This site on a heme-binding protein from a Dehalococcoidia bacterium poses a mixed chemical problem. Arginines and lysines line a helix, while the neighbouring loops offer bare backbone and scattered hydrophobic side chains. A binder has to make up for the water it displaces from all these charged and polar groups.

Target sequence: MLKRKTLTLEEAMRVINAVIDHAKKSNHIGIATVIVNPHGEIIASAKMDGRSPRFYKAAHRKAYSAAKFERDTSAIIDLHAASEAEGRKGPHDWNDSMLSTLPGGYLVVDEEENILGAVSVAGGTGGEFSDWNFIKIGFAALGDGYHHRPGMGEH

Starting minibinder, 92 residues: GEEMRELFEELVEAFFRYMSSDEDDEELFREFREAKDRFYSNFPELKDEFKEEYGKYGVDLSEDNDDYYDALSSFLGEIAEEHLPDFPFRYR

Structure prediction before any mutation:
């Protein structure tokens, strides 16, 4: 059996703590965040008190989808558009009810391009409190050598 | 401007009150829907924009779908960024 590199629980908890602490410090209404391995299996997750479970469910599907498609969920959007332009079926025909094409799921890749898993945020409110701006704080907590796979025309 | 800000503030407050409660709170859901209907009645182009921006990804935009609320949360922020740049999104 081959071992695959993956985010560790310690790394996942660094992301969670950084993102949640920022939301608390900013007095934000609250978010959910999910971290998965390269197979889309949860390593760790959190939902801030008083937030609807809908945001946890959305965050889970986004992280799963980023891992499954090996790219940020915003890049899945580009793939769907390209498939329709060529007359191919889109994501709703891909036979996986866990798939989400909503922005907010981000692949985690190391400097050698090994896919380590994915991270997500749901419940962002745009601007400085966008899902992406929370995720940037999570990547900063991972440190140098971790990247994501943006869609065309993104970061 | 001022009319949009007032209706938008009402929508955002009702949305976040509902999102901070249990999913089964019928009174808060009704208040959210009424505030949303008032907003979209006055700005129907934004209702169309929401459907186009988030519907193109195969997302079920029904109020029964959890993705709807996450998409709407993001869209409200986009409205504020484009039209109401000083609007605060903080816990109240």
């Amino acid at each position: 059996m081959l071992k695959r590199k993956t985010l560790t629980l310690e790394e996942a908890m660094r992301v969670i703590n950084a993102v949640i602490d920022h939301a608390k410090k900013s007095n934000h209404i609250g978010i959910a965040t999910v971290i998965v391995n390269p197979h889309g299996e949860i390593i760790a997750s959190a939902k801030m008190d008083g937030r609807s479970p809908r945001f946890y469910k959305a965050a889970h599907r986004k992280a799963y989808s980023a891992a499954k498609f090996e790219r940020d969920t915003s890049a899945i959007i580009d793939l769907h558009a390209a498939s329709e332009a060529e007359g191919r079926k889109g994501p709703h025909d891909w036979n996986d009810s866990m798939l989400s094409t909503l922005p907010g799921g981000y692949l985690v890749v190391d400097e050698e391009e090994n896919i380590l898993g994915a991270v997500s945020v749901a419940g962002g409110t745009g601007g400085e409190f966008s899902d992406w701006n929370f995720i940037k704080i999570g990547f900063a907590a991972l440190g140098d050598g971790y990247h994501h796979r943006p869609g065309m025309g993104e970061h | 401007g001022e009319e949009m800000r007032e209706l938008f503030e009402e929508l955002v407050e009702a949305f976040f009150r509902y999102m901070s409660s249990d999913e089964d709170d019928e009174e808060l859901f009704r208040e959210f829907r009424e505030a949303k209907d008032r907003f979209y009645s006055n700005f129907p182009e934004l209702k169309d924009e929401f459907k186009e921006e988030y519907g193109k990804y195969g997302v079920d935009l029904s109020e029964d779908n959890d993705d709807y609320y996450d998409a709407l949360s993001s869209f409200l922020g986009e409205i504020a960024e484009e039209h109401l740049p000083d609007f605060p999104f903080r816990y109240r």

All structures and changes in binding described here come from computation, not measurement. Each design applies script-chosen replacements to the incumbent, the best design so far. Target residues are labelled as such, and all others belong to the binder.

The binder bearing E23L+Y57N is predicted to fall far short of the incumbent, here the starting design. Loop residue E23 forms a salt bridge with target R54 and a hydrogen bond with target S52, which a leucine side chain cannot do. Y57, in helix 3, makes a backbone hydrogen bond to target T101. The variant cannot be placed reliably on the target, so its contacts are unknown and neither replacement can be singled out.

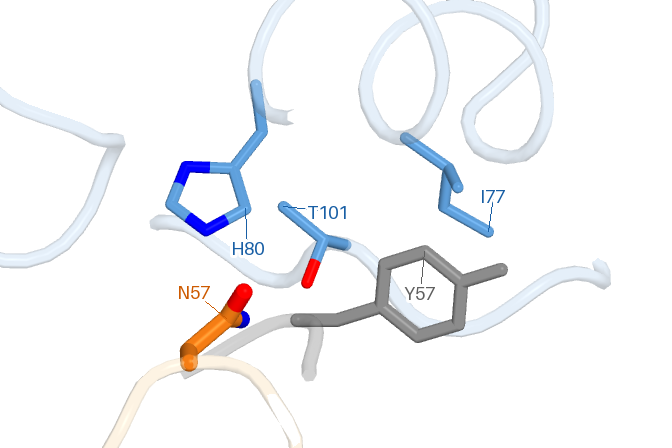
Y57N, laid onto the earlier pose near target I77, H80 and T101, with the old side chain gray, the new one orange and target residues blue. Here and below, any dashes link polar atoms that lie close in one sampled model; the text follows the consensus of the predictions, so the two can differ.

The complex between the target and the P88K+R90L variant is modelled as tighter than the incumbent's. In the C-terminal loop, R90 gives up a salt bridge with target E128 and a hydrogen bond to the backbone of target S26, and L90 rests against target N27 instead. Position 88 has no lasting contact either way, while S20 gains a hydrogen bond to target R51. The arginine's polar contacts therefore seem dispensable. Both replacements carry forward.

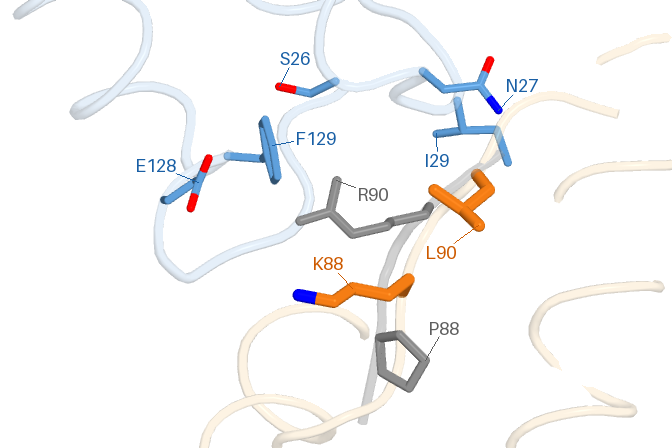
R90L and P88K with target S26, N27, I29, E128 and F129.

With S20Y+D66N+L90H in place, the binder is expected to underperform the incumbent. In helix 4, N66 still lies against target R54 but lacks the aspartate's salt bridges to target R54 and K57. In helix 1, Y20 keeps the hydrogen bond to target R51, switches its backbone partner from target G50 to target I29, and leans on target I29 and R51, while Y91 loses its hold on target I29. H90 meets target N27 as leucine does. Removing a negative charge beside a basic helix is a plausible cost.

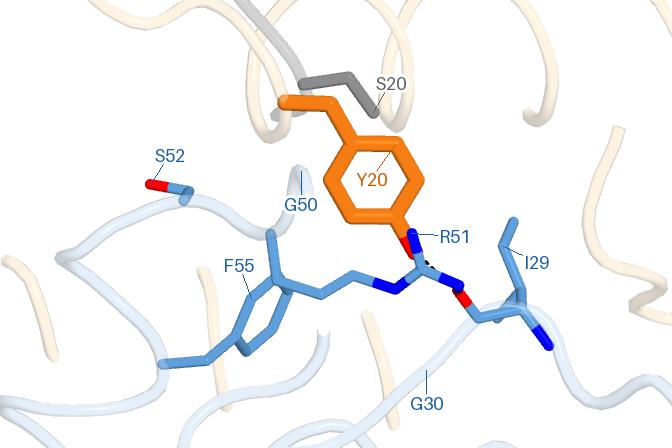
S20Y with target I29, G50, R51 and S52.

M19N+L90E+Y91R yields a binder predicted to grip the target more firmly than the incumbent. N19, in helix 1, keeps the backbone pairing with target S52 and the contact with target F55, and adds a hydrogen bond to target R54. R91 preserves the tyrosine's backbone pairing with target N27 and adds hydrogen bonds to the backbone of target I29 and D49. E90 only grazes the target. Arginine is a good donor for exposed carbonyls, so the new bonds at both 19 and 91 may contribute. This design becomes the incumbent.

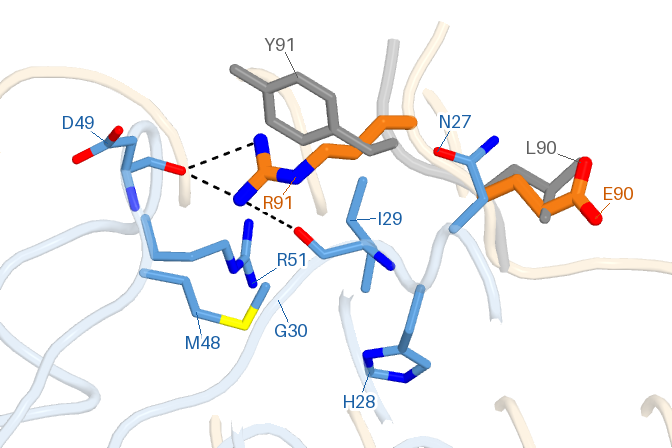
Y91R and L90E with target N27, H28, I29 and D49.

F16M+Y18P versus the incumbent: weaker, by prediction. M16 still touches target I29 but lacks the ring's contact with target R51. P18 loses the tyrosine's hydrogen bond and packing with target R54, and neighbouring N19 lets go of target R54 and F55. Proline has no backbone NH, so it may distort this end of helix 1.

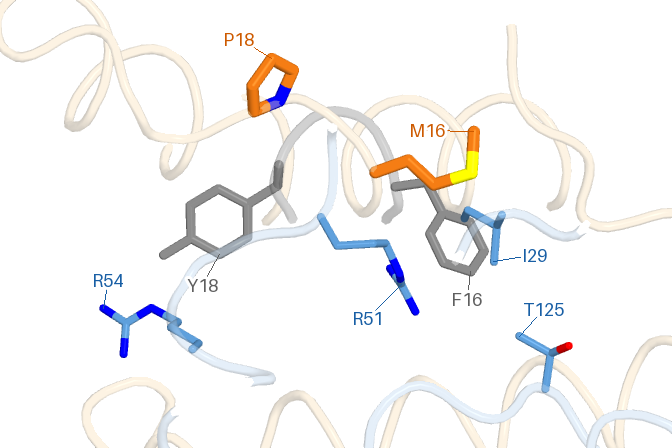
F16M and Y18P with target I29, R51, R54 and T125.

The E3K+S21K+N65P variant shows reduced computed binding. Position 3 stays off the interface, and loop position 21 remains at its fringe. P65, just before helix 4, loses a glancing contact with target R61. Nearby, D66 loses its salt bridge with target R54 and V59 leaves target L102. Proline may reshape this loop, although added positive charge could also be unwelcome at a basic site.

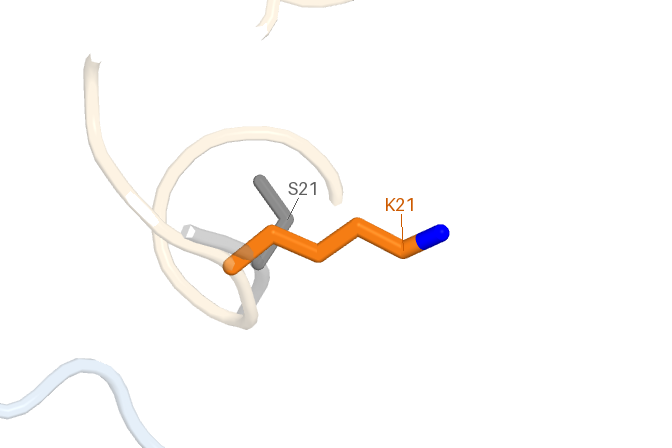
S21K, with no target residue near enough to be drawn.

The binder bearing D22E+N65P+Y69S underperforms the incumbent in the prediction. In helix 4, Y69 lies against target R54, whereas the small S69 touches target F55. Position 22 makes no lasting contact, and P65 only brushes target R54. D64 gains a salt bridge with target R61, but D66 again loses its bridge to target R54. That repeated loss casts suspicion on the shared N65P.

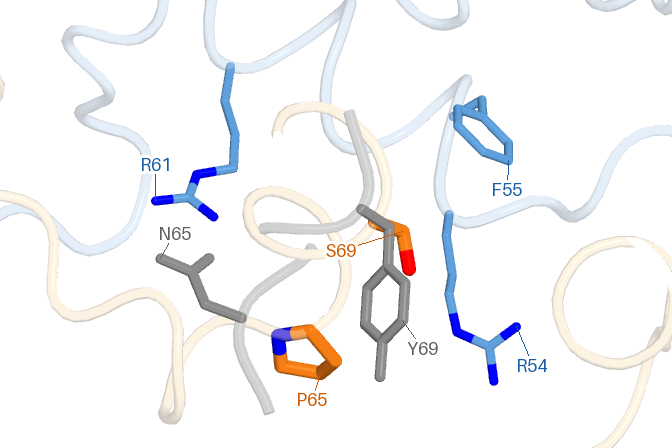
Y69S and N65P with target R54, F55 and R61.

The F16I+S21K+F87Y variant is predicted to form a tighter complex than the incumbent does. I16 keeps the contact with target I29 and drops the one with target R51, and F89 now settles against target I29 too. K21 stays peripheral, Y87 has no stable contact, and Y18 eases away from target R54. A smaller, branched residue at 16 may let the hydrophobic groups fit together better, but its effect is not isolated. All three replacements are kept.

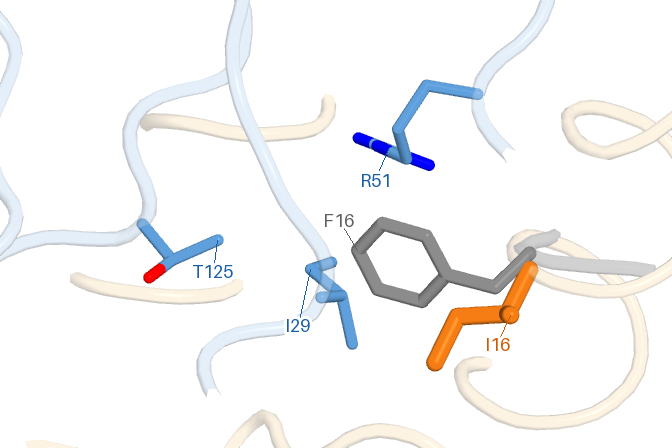
F16I with target I29, R51 and T125.

With M4L+L11A+N65P in place, the modelled binder falls far behind the incumbent. None of the new residues holds a contact with the target, yet the binder shifts, and the links from N19 to target R54, Y57 to target S74 and D67 to target S100 disappear. Shortening L11 may loosen the support for helix 1 within the binder, compounding any strain from the proline.

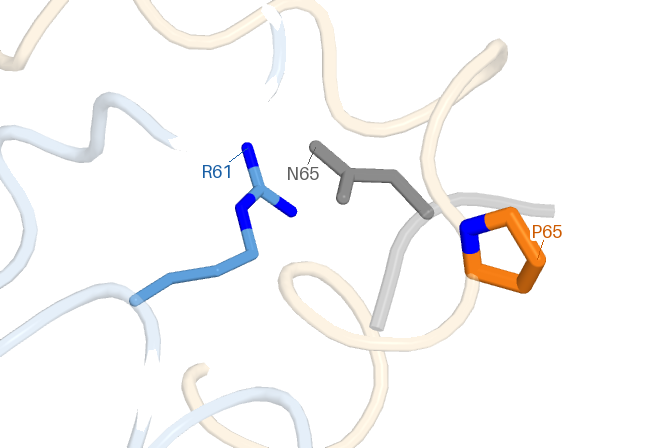
N65P with target R61.

D24E+E81H+F89H gives a binder expected to hold the target less firmly than the incumbent. E24 preserves a salt bridge with target R54, and H81 loses only faint contacts with target G126 and G127. In the C-terminal loop, H89 still meets target T125 but loses both packing and backbone pairing with target I29. The more polar ring probably suits this hydrophobic spot less well.

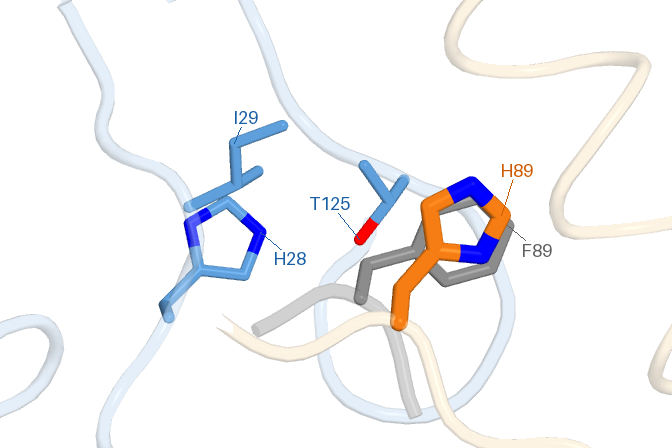
F89H with target H28, I29 and T125.

N19M+K47L+Y57L against the incumbent: weaker predicted binding. M19 keeps the backbone pairing with target S52 but merely rests on target R54, where asparagine forms a hydrogen bond. L57 retains target T101 and P103 and trades target S74 for target I77, but it has no hydroxyl to bond with target E154. Position 47 is away from the interface. Either lost hydrogen bond could matter, as could the lost backbone pairing of binder S74 with target G124.

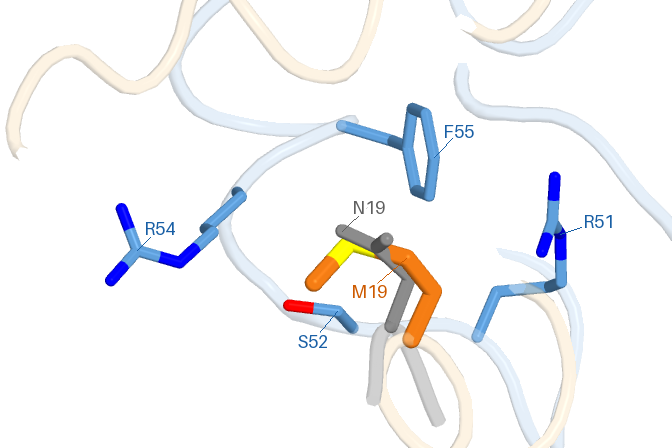
N19M with target R51, S52, R54 and F55.

The M4L+S62D variant shows essentially unchanged binding in the model, and the incumbent stays. Neither position engages the target before or after. D67 loses its hydrogen bond to target S100, which suggests that this bond is not critical, although a new contact between E81 and target G127 may compensate.

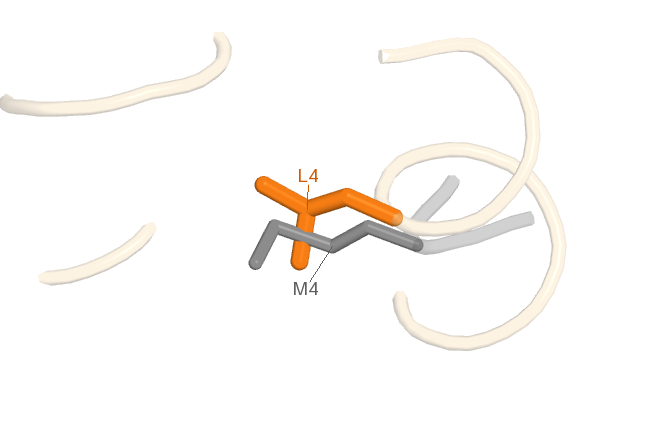
M4L, with no target residue within drawing range.

The binder bearing N19M+K21V+L61Y is computed to do worse than the incumbent. M19 again exchanges the hydrogen bond to target R54 for simple packing, and V21 remains marginal. Loop residue Y61 reaches target L102, which L61 does not, but V59 loses its own contact there. A second setback with methionine supports a preference for asparagine at 19 without proving it.

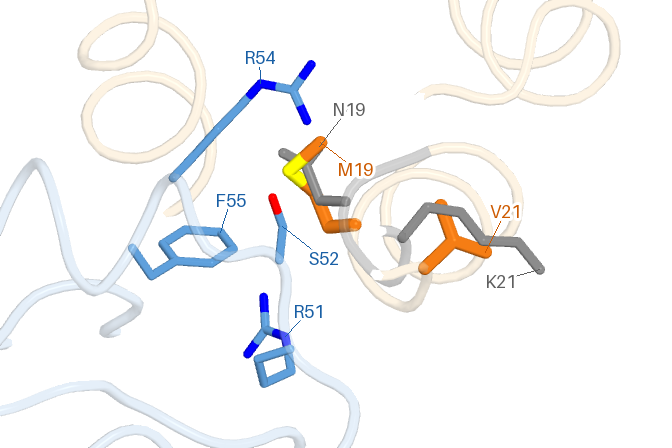
N19M and K21V with target R51, S52, R54 and F55.

The complex with the V59I+E90D+R91P variant is predicted to be looser than the incumbent's. I59 keeps the contact with target L102, and D90 picks up target F129. P91 still touches target I29 but loses the arginine's hydrogen bonds to the backbone of target N27, H28 and D49. F89 also loses its backbone pairing with target I29. Proline cannot donate hydrogen bonds, which likely unfastens the binder's tail.

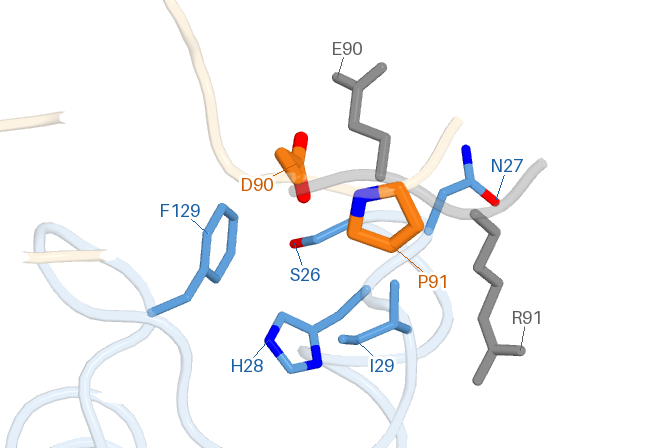
R91P and E90D, with the old binder laid onto the new pose, near target N27, H28, I29 and F129.

With Y18W+Y69L in place, the binder is expected to trail the incumbent by a wide margin. W18, like the tyrosine, only skims target R54, while L69 keeps target R54 and adds target F55. However, N19 loses its hydrogen bond to target R54, and S20 its bond to the backbone of target G50. The altered shapes may disturb the end of helix 1, but the contacts do not fully explain so large a drop.

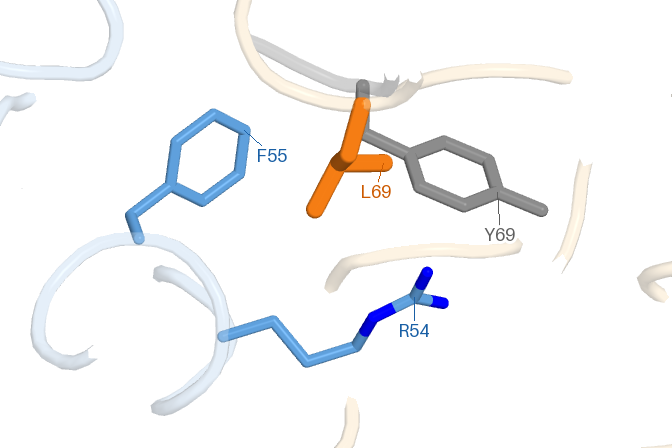
Y69L with target R54 and F55.

D22E+K51E yields a binder predicted to grip about as firmly as the incumbent, which is retained. The longer E22 rests on target P53, which aspartate only brushes, and position 51 in helix 3 stays clear of the target. Extra packing at the rim and extra negative charge away from the site seem to add little.

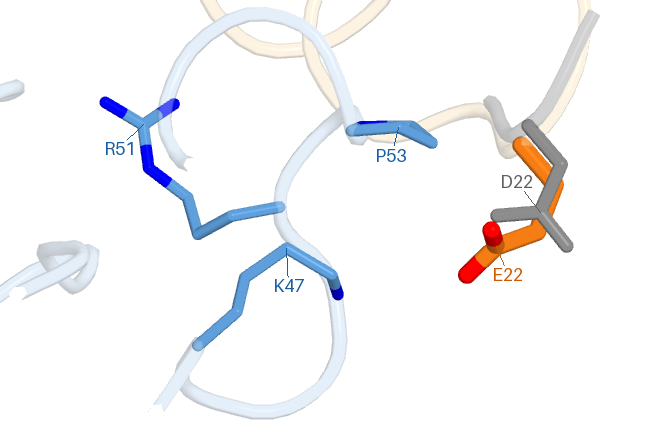
D22E with target K47, R51 and P53.

S20D+D67N+E90H versus the incumbent: far weaker, as modelled. In helix 4, N67 stays against target L102 but loses the salt bridge with target R61 and the hydrogen bond to target S100. D20 trades a hydrogen bond to the backbone of target G50 for a salt bridge with target R51, and position 90 remains marginal. Y54 and D70 come away from target L102, and binder S74 from target G124. Neutralising D67 may unseat helix 4, though S20D could share the blame.

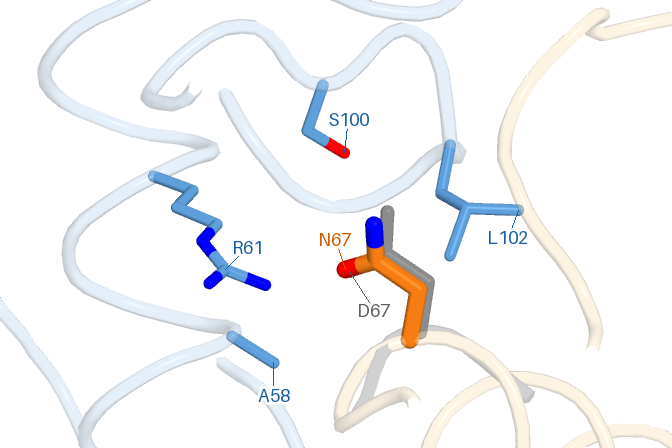
D67N with target A58, R61, S100 and L102.

The best design overall carries F16I+M19N+S21K+F87Y+P88K+R90E+Y91R relative to the start. It is predicted to bind far better than the starting design, and its interface is modelled with confidence.

Final sequence: GEEMRELFEELVEAFIRYNSKDEDDEELFREFREAKDRFYSNFPELKDEFKEEYGKYGVDLSEDNDDYYDALSSFLGEIAEEHLPDYKFERR

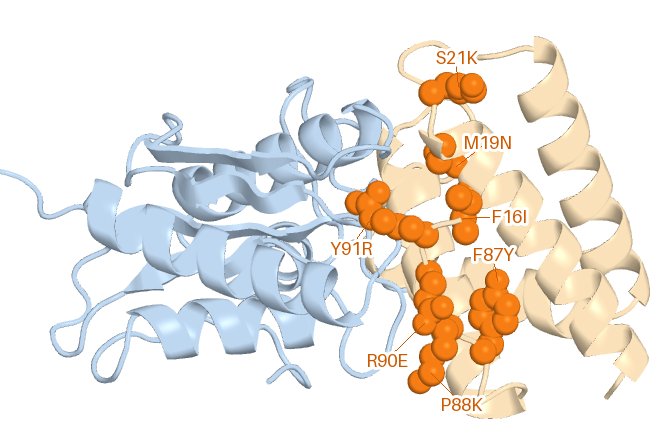
The final complex, with the target pale blue, the binder pale orange and side chains that differ from the start as orange spheres.

The predictions favor a binder that meets the target's basic helix with well-placed carboxylates: D24 and D66 for target R54, D67 for target R61, and D70 for target K62. Around target R54 they also favor a small hydrogen-bonding amide at 19 and retention of the tyrosines at 18 and 69. Hydrophobic groups cover the target's nonpolar spots, with I16 and F89 on target I29, Y54, V59 and A71 on target L102, and Y57 on target P103. Exposed target backbone finds partners in the main chain of binder N19, S74, F89 and R91 and in the side chains of S20, S73 and R91.

Because the replacements come in groups, preferences at single positions remain inferences. With that caution, the predictions argue against neutralising D66 or D67, putting proline at 18, 65 or 91, shrinking L11 or Y57, or using a polar ring at 89. They favor keeping the acidic face of helix 4 intact, with an asparagine at 19 and a tail that can donate hydrogen bonds to the target's backbone.